# Recognition of a YjcQ family protein by a helical minibinder

The surface that the binder covered on this YjcQ family protein from Sporomusaceae was built from helices and their adjoining loops. It mixed leucine-rich patches with aromatic rings, charged side chains and exposed backbone. The structures described here were computed rather than measured, and every effect on binding reflects how a predictive model rated the interface.

Target sequence: MRSDLLLKLTQTHLENQDGPWENVSLTGPHDLILIRLCQAQQTQQNFKAINAAALGFDPRIFSMALKYLEKQGYLKGVVYTYQEDDPYPTNVDLSQAQVTAAGEAYEKKLG

Starting binder, a three-helix protein of 65 residues: SSSWKEFFKSLSDEDAKDYLVFGFEYFDEKAKRELEEKGSISRRVRTMGIQYLELKKEFEKRMRQ

The two are predicted to dock like this:
């Protein structure tokens, strides 16, 4: 496993920072995605520009975050397509999705 | 600032493990490419590194219980 590089670079960065590490913004993937969905919905744009590659996430993490948003009632109507023997979707379709009123209310609280 | 912890805590043990594995793999590769291309890593990659380090600590505590 190649996890050591990111850990080493992160530890070196923290040791070289003049300020404490708590000054770094730690926003979860679900919040970043919801912010973008709300922006698009409020300006009556479709969600085509909102995808894993565009937001800089692993596709499987992107799908986990979408499932979380639906579980919380913030998002509905996502369509997931799976291949055999893969627990993670190979495609995610947001074309019929909507941010709910609860999702919009939550997003406003993010600041 | 705590929203990433709430998301992570909502995941099953298997999903939390996968989240860490996928995230470290993805951002480790991005860090390599940025070092090769630019000589330094971007703030976004550094920020994700900090996030995944803290989540890894959280996961390790969770597995000890």
């Amino acid at each position: 496993m190649r996890s050591d590089l990111l850990l080493k670079l992160t530890q070196t960065h923290l040791e070289n920072q003049d300020g404490p590490w708590e000054n770094v913004s730690l926003t979860g993937p679900h919040d970043l995605i919801l912010i973008r969905l709300c922006q698009a919905q409020q300006t009556q744009q479709n969600f085509k520009a909102i995808n894993a590659a565009a937001l800089g996430f692993d596709p499987r993490i992107f799908s986990m975050a979408l499932k979380y948003l639906e579980k919380q009632g913030y998002l509905k109507g996502v369509v997931y397509t799976y291949q055999e023997d893969d627990p993670y979707p190979t495609n995610v379709d947001l074309s019929q999705a909507q941010v709910t009123a609860a999702g919009e209310a939550y997003e406003k609280k993010l600041g | 600032s705590s929203s990433w912890k709430e998301f992570f805590k909502s995941l099953s043990d298997e999903d939390a493990k996968d989240y860490l594995v996928f995230g470290f793999e993805y951002f480790d590769e991005k860090a390599k490419r940025e070092l090769e291309e630019k000589g330094s890593i971007s703030r976004r990659v550094r920020t994700m590194g900090i996030q995944y380090l803290e989540l890894k600590k959280e996961f390790e505590k969770r597995m000890r219980q």

The binder's first helix lay against target P29, H30 and Y68, its second ran from target M64 and Y88 to L6, and its third reached target L14 and V24. Below, target residues are labelled as such, and all others belong to the binder.

## 1. Y26->F and I50->E

Y26 rested on target G56, F57 and D58, and I50 on target T10 and L14. The design ranked worse than the start and was dropped. F26 kept the same neighbours, but E50 lost target T10 and the binder shifted. A carboxylate beside leucine may have been unfavorable, though the missing tyrosine hydroxyl could also have mattered.

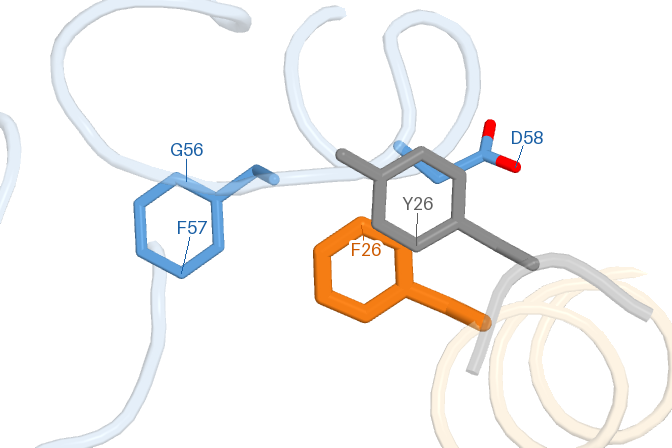
Y26->F beside target G56, F57 and D58, with the old side chain gray, the new one orange and target residues blue. Here and below, any dashes link polar atoms that lie close in one sampled model; a bond that most other predictions lack is treated as absent in the text.

## 2. T47->E and I50->W

In the third helix, T47 touched target V24, and I50 met target T10 and L14. Predicted affinity was higher, making this the best design so far. Both new side chains reached target W21, while E47 retained target V24 and W50 retained target L14. Covering that indole probably helped, although neither substitution was tested alone.

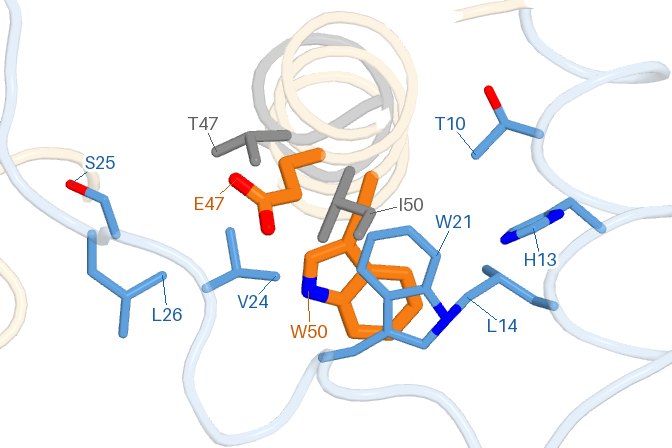
I50->W and T47->E near target L14, W21 and V24.

## 3. S10->L, F22->D and F24->Y

S10 touched target Y68, F22 sat among target D58, R60, I61, M64 and Y88, and F24 met target S3 and L7. The design ranked far worse and was discarded, with no reliable placement of the binder. One plausible cause was the exchange of a well-surrounded ring for a negative charge near target D58.

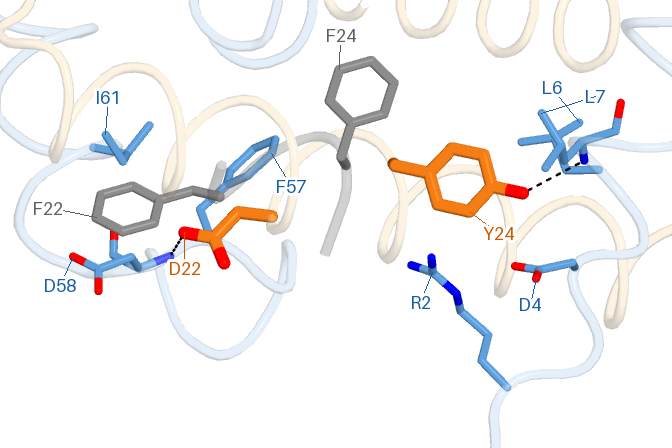
F22->D and F24->Y with target L6, L7, D58 and I61.

## 4. S10->I, D18->M and E29->W

S10 lay against target Y68, D18 hydrogen-bonded to target Y88, and E29 had no lasting partner. This combination came out far behind in the prediction and was not kept. Its binding geometry was uncertain. Methionine would be a poor replacement as a hydrogen-bond acceptor, which may account for part of the loss.

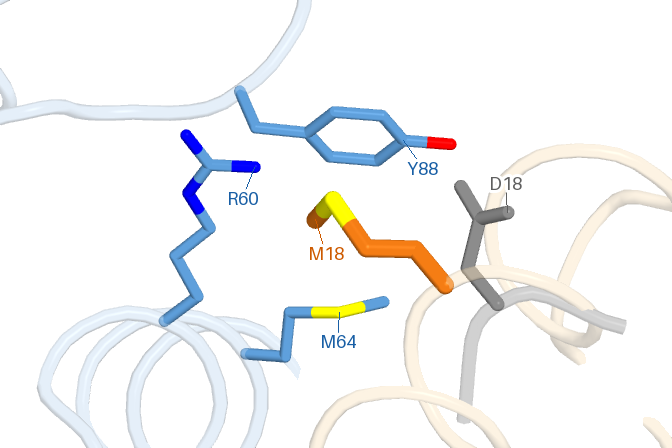
D18->M near target R60, M64 and Y88.

## 5. W4->L, D15->I and D18->Y

W4 leaned on target L26 and hydrogen-bonded to its backbone, D15 grazed target M64 and Y88, and D18 bonded to that same tyrosine. Predicted affinity was far lower, so design 2 stayed in place. No dependable complex emerged, possibly because hydrogen-bonding groups in two helices were replaced at once.

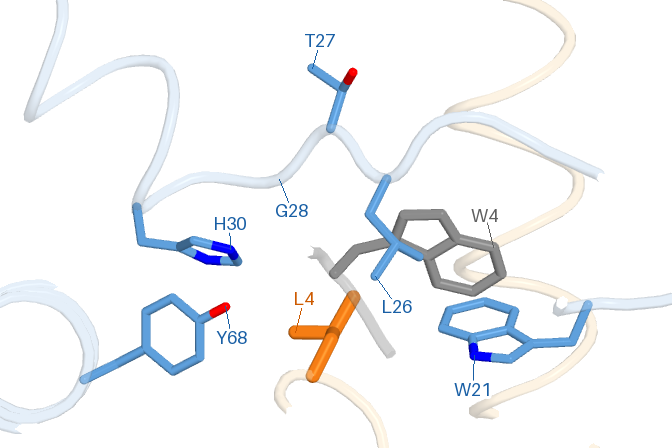
W4->L beside target L26, T27 and G28.

## 6. S2->N, D18->N and V21->K

S2 and V21 made no persistent target contact, while D18 hydrogen-bonded to target Y88. The design ranked better, and all three substitutions were carried forward. N18 preserved the bond without the charge, and N2 and K21 stayed off the interface. New hydrogen bonds joined D15 to target Y88 and D28 to target S3, so the benefit may have been indirect.

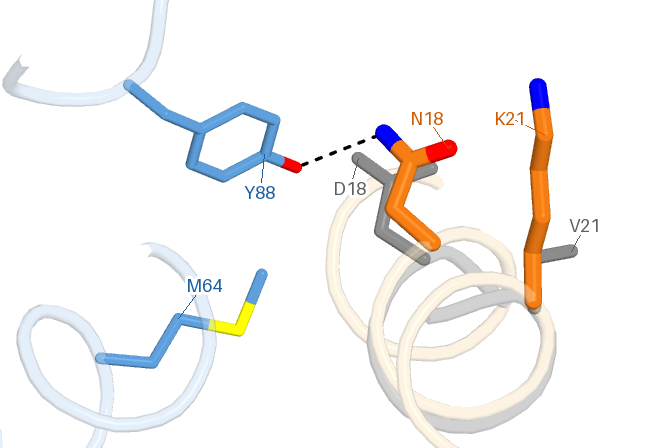
D18->N and V21->K with target M64 and Y88.

## 7. D15->E and F24->H

D15 was hydrogen-bonded to target Y88, and F24 touched target L6. The pair came out behind design 6 in the prediction. E15 only brushed target M64, H24 moved to target L7, and D28 lost its bond to the backbone of target L6. The lost bonds perhaps outweighed gains such as a salt bridge from E25 to target R60.

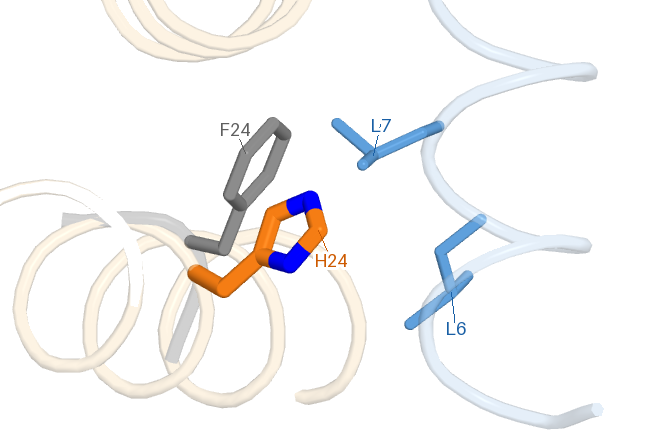
F24->H beside target L6 and L7.

## 8. S3->Y and R43->M

Binder S3 hydrogen-bonded to target D31, and R43 skimmed target V24. The result ranked far worse and was set aside. Y3 lay against target L110 instead, M43 grazed target H13, and R46 lost a salt bridge to target D18. The new nonpolar contacts apparently did not make up for the polar ones.

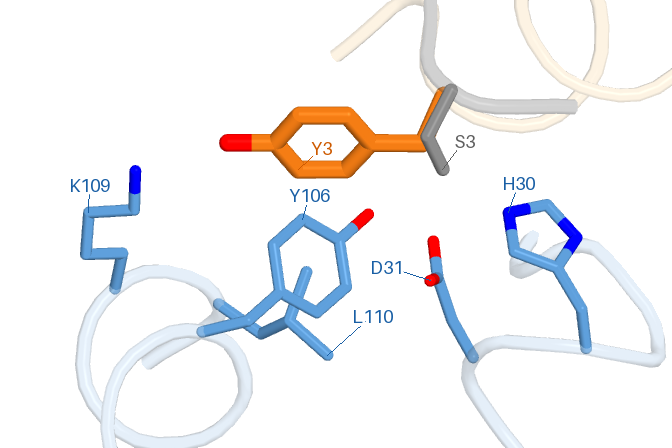
S3->Y near target H30, D31 and L110.

## 9. Y26->L, D28->Q and K56->V

Y26 covered target G56 through D58, D28 hydrogen-bonded to target S3 and the backbone of target L6, and K56 just reached target L7. Predicted affinity was lower than for design 6. V56 settled against target L7, but binder L26 lost target G56, and Q28 kept neither bond. The short aspartate probably fitted the start of that target helix better than a longer amide.

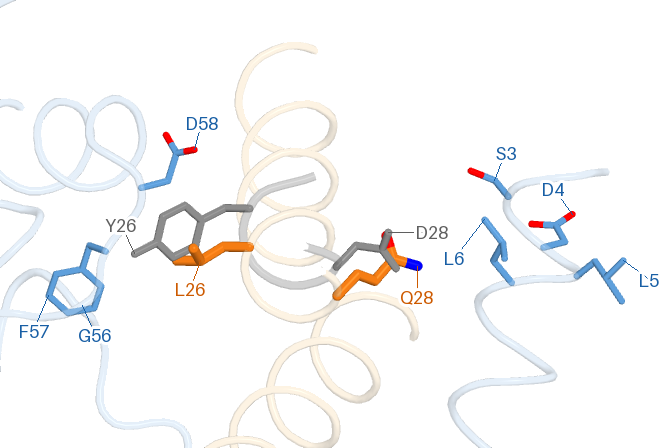
D28->Q and Y26->L with target S3, L6, G56 and F57.

## 10. R44->I and W50->I

R44 hydrogen-bonded to the backbone of target L55, while W50 lay on target W21 and L26. The design fell far behind in the prediction and was dropped. I44 lost steady contact, and I50 touched target L14 and L26 but not W21. Losing either the backbone bond or the aromatic pairing could have been responsible.

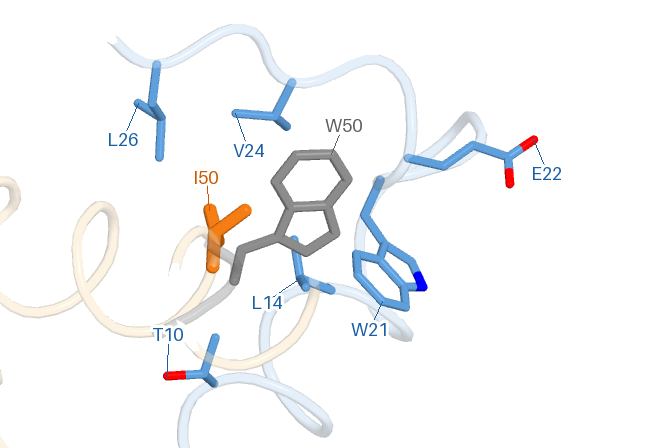
W50->I among target L14, W21 and L26.

## 11. Y26->N, E47->I and W50->R

Y26 spanned target G56 through D58, E47 met target W21, and W50 touched target W21 and L26. This design ranked worse than design 6. The binder shifted, with N26 bonding to the backbone of target G56, I47 making only glancing contact and R50 lying on target W21. Arginine can stack on an indole, but it probably replaced too little of tryptophan's nonpolar surface.

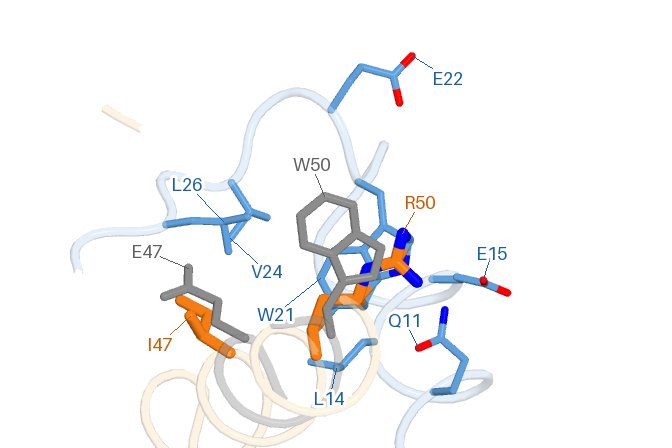
W50->R and E47->I near target L14, W21, V24 and L26.

## 12. F7->H and G23->L

F7 was nestled among target P29, H30, M64, A65 and Y68, and G23 lightly touched target I61. Predicted affinity was far lower, and neither substitution was kept. The binder could not be positioned with confidence. Histidine may have been too polar for that site, or leucine too bulky for the space left by glycine.

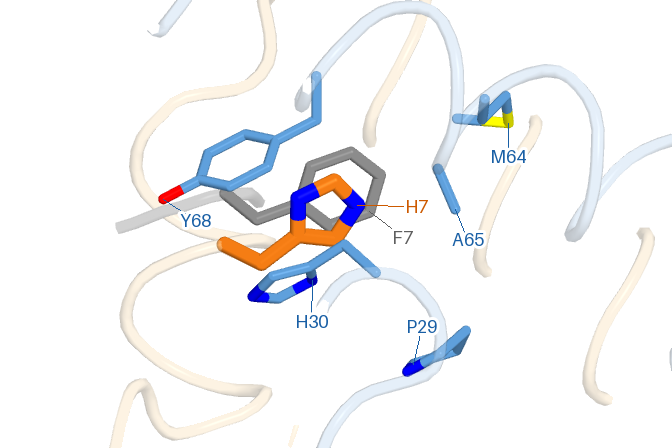
F7->H among target P29, H30, M64, A65 and Y68.

## 13. K5->L and F24->I

K5 had no regular target partner, and F24 rested on target L6. The ranking was essentially unchanged, and design 6 remained the best design so far. The new leucine stayed off the interface, I24 grazed target R2 and L6, and the first helix gained some contacts while losing others. The ring at position 24 appeared dispensable.

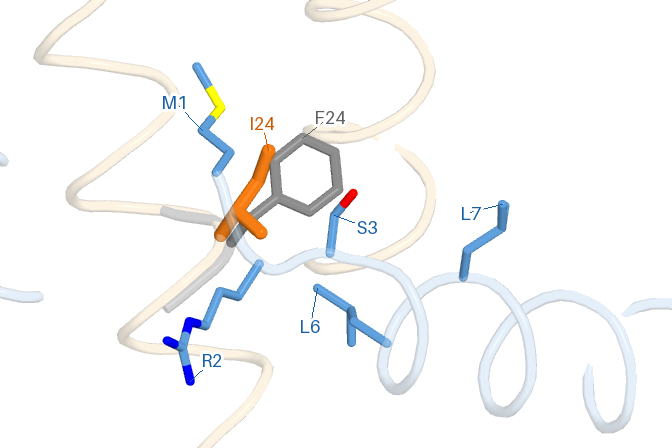
F24->I near target R2, L6 and L7.

## 14. F22->L and K32->R

F22 contacted target D58, R60, I61, M64 and Y88, while K32 leaned on target L5. The design ranked far worse and was rejected, leaving no trustworthy arrangement to inspect. Together with design 3, this suggested that position 22 needed a broad ring as well as hydrophobicity, although both designs carried other substitutions.

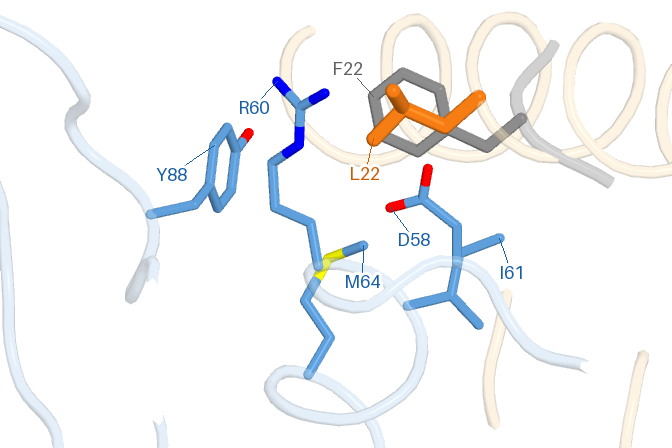
F22->L among target R60, I61, M64 and Y88.

## 15. F24->I and M48->F

F24 touched target L6, whereas M48 made no sustained contact. The design came out ahead in the prediction and became the best design so far. I24 only brushed target S3, but F48 reached target P29, L32 and F57, and Y26 gained a bond to the backbone of target F57. Because F24->I had also appeared in the neutral design 13, the new ring on this hydrophobic patch was the likelier cause.

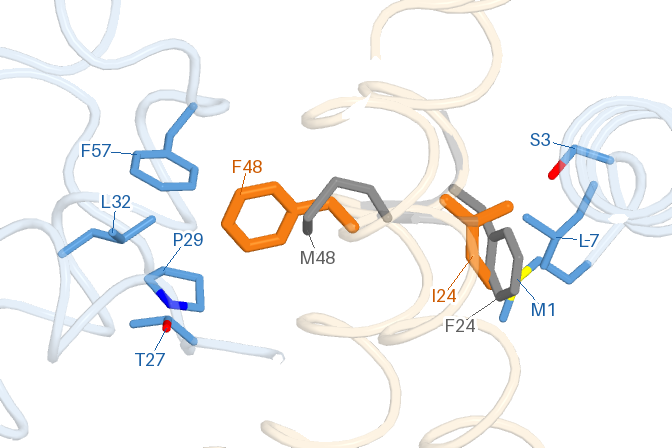
M48->F and F24->I with target S3, P29, L32 and F57.

## 16. E29->R, F48->M and W50->R

E29 lacked a stable partner, F48 lay on target P29, L32 and F57, and W50 on target W21 and L26. Predicted affinity was far lower than for design 15. M48 no longer engaged the target, and R50 met target L14 instead. Removing both aromatic side chains probably loosened the third helix's hold.

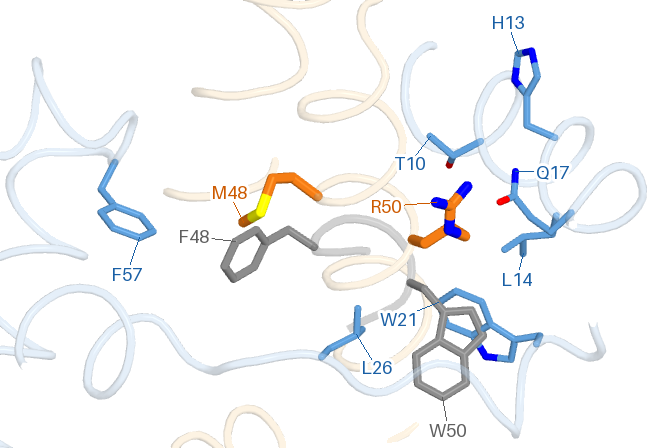
W50->R and F48->M near target L14, W21, L26 and F57.

## 17. F7->L, N18->W and I41->S

F7 touched target H30, M64, A65 and Y68, N18 hydrogen-bonded to target Y88, and I41 grazed target H13. The design ranked far worse and was not retained. The binder shifted, the new leucine exchanged target M64 for P29, and S41 had no steady contact. W18 took up target R60 and M64 as F22 lost them, suggesting that the indole had displaced its neighbour.

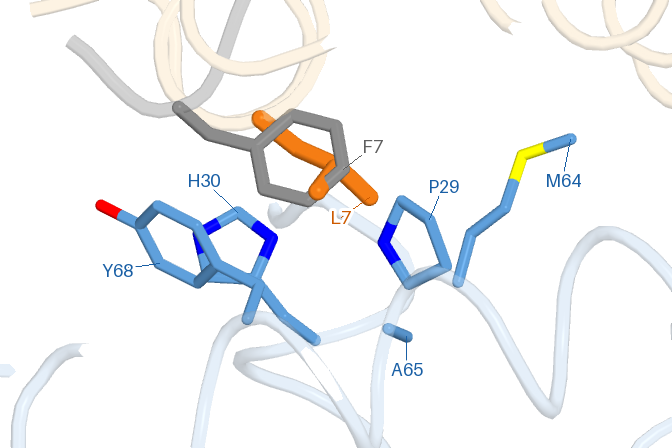
F7->L among target P29, H30, M64, A65 and Y68.

## What the target wanted from a binder

Design 15 was the best overall, ranking far better than the start with a confidently predicted interface. It carried S2->N, D18->N, V21->K, F24->I, T47->E, M48->F and I50->W.

Final sequence: SNSWKEFFKSLSDEDAKNYLKFGIEYFDEKAKRELEEKGSISRRVREFGWQYLELKKEFEKRMRQ

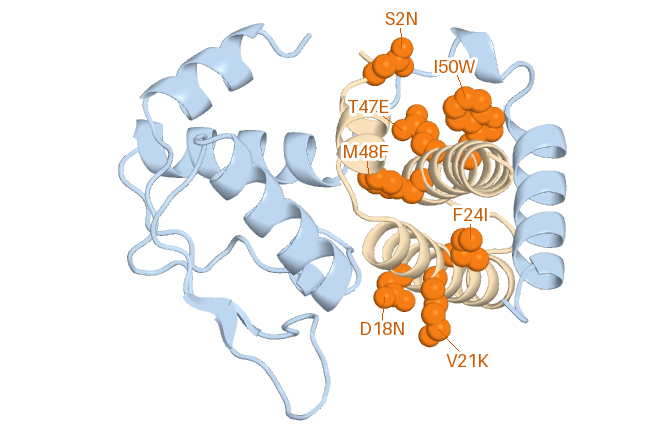
The final complex, with the target pale blue, the binder pale orange and side chains that differ from the start as orange spheres.

The predictions favored aromatic side chains on all three helices: F7 between target H30 and Y68, F22 against target I61 and M64, Y26 over target G56 through D58, F48 on target P29, L32 and F57, and W50 against target W21 and L26. Around these they favored compact polar groups, with S3 facing target D31, D15 and N18 facing target Y88, and D28 beside target L6. Longer arginines reached farther, R44 to the backbone of target L55 and R46 to target D18.

Designs fell behind in the prediction when they replaced those rings with smaller or more polar groups, or put bulky side chains at positions 3 and 18. Position 24, by contrast, tolerated isoleucine. Since the substitutions always came in groups, each of these preferences remained an inference.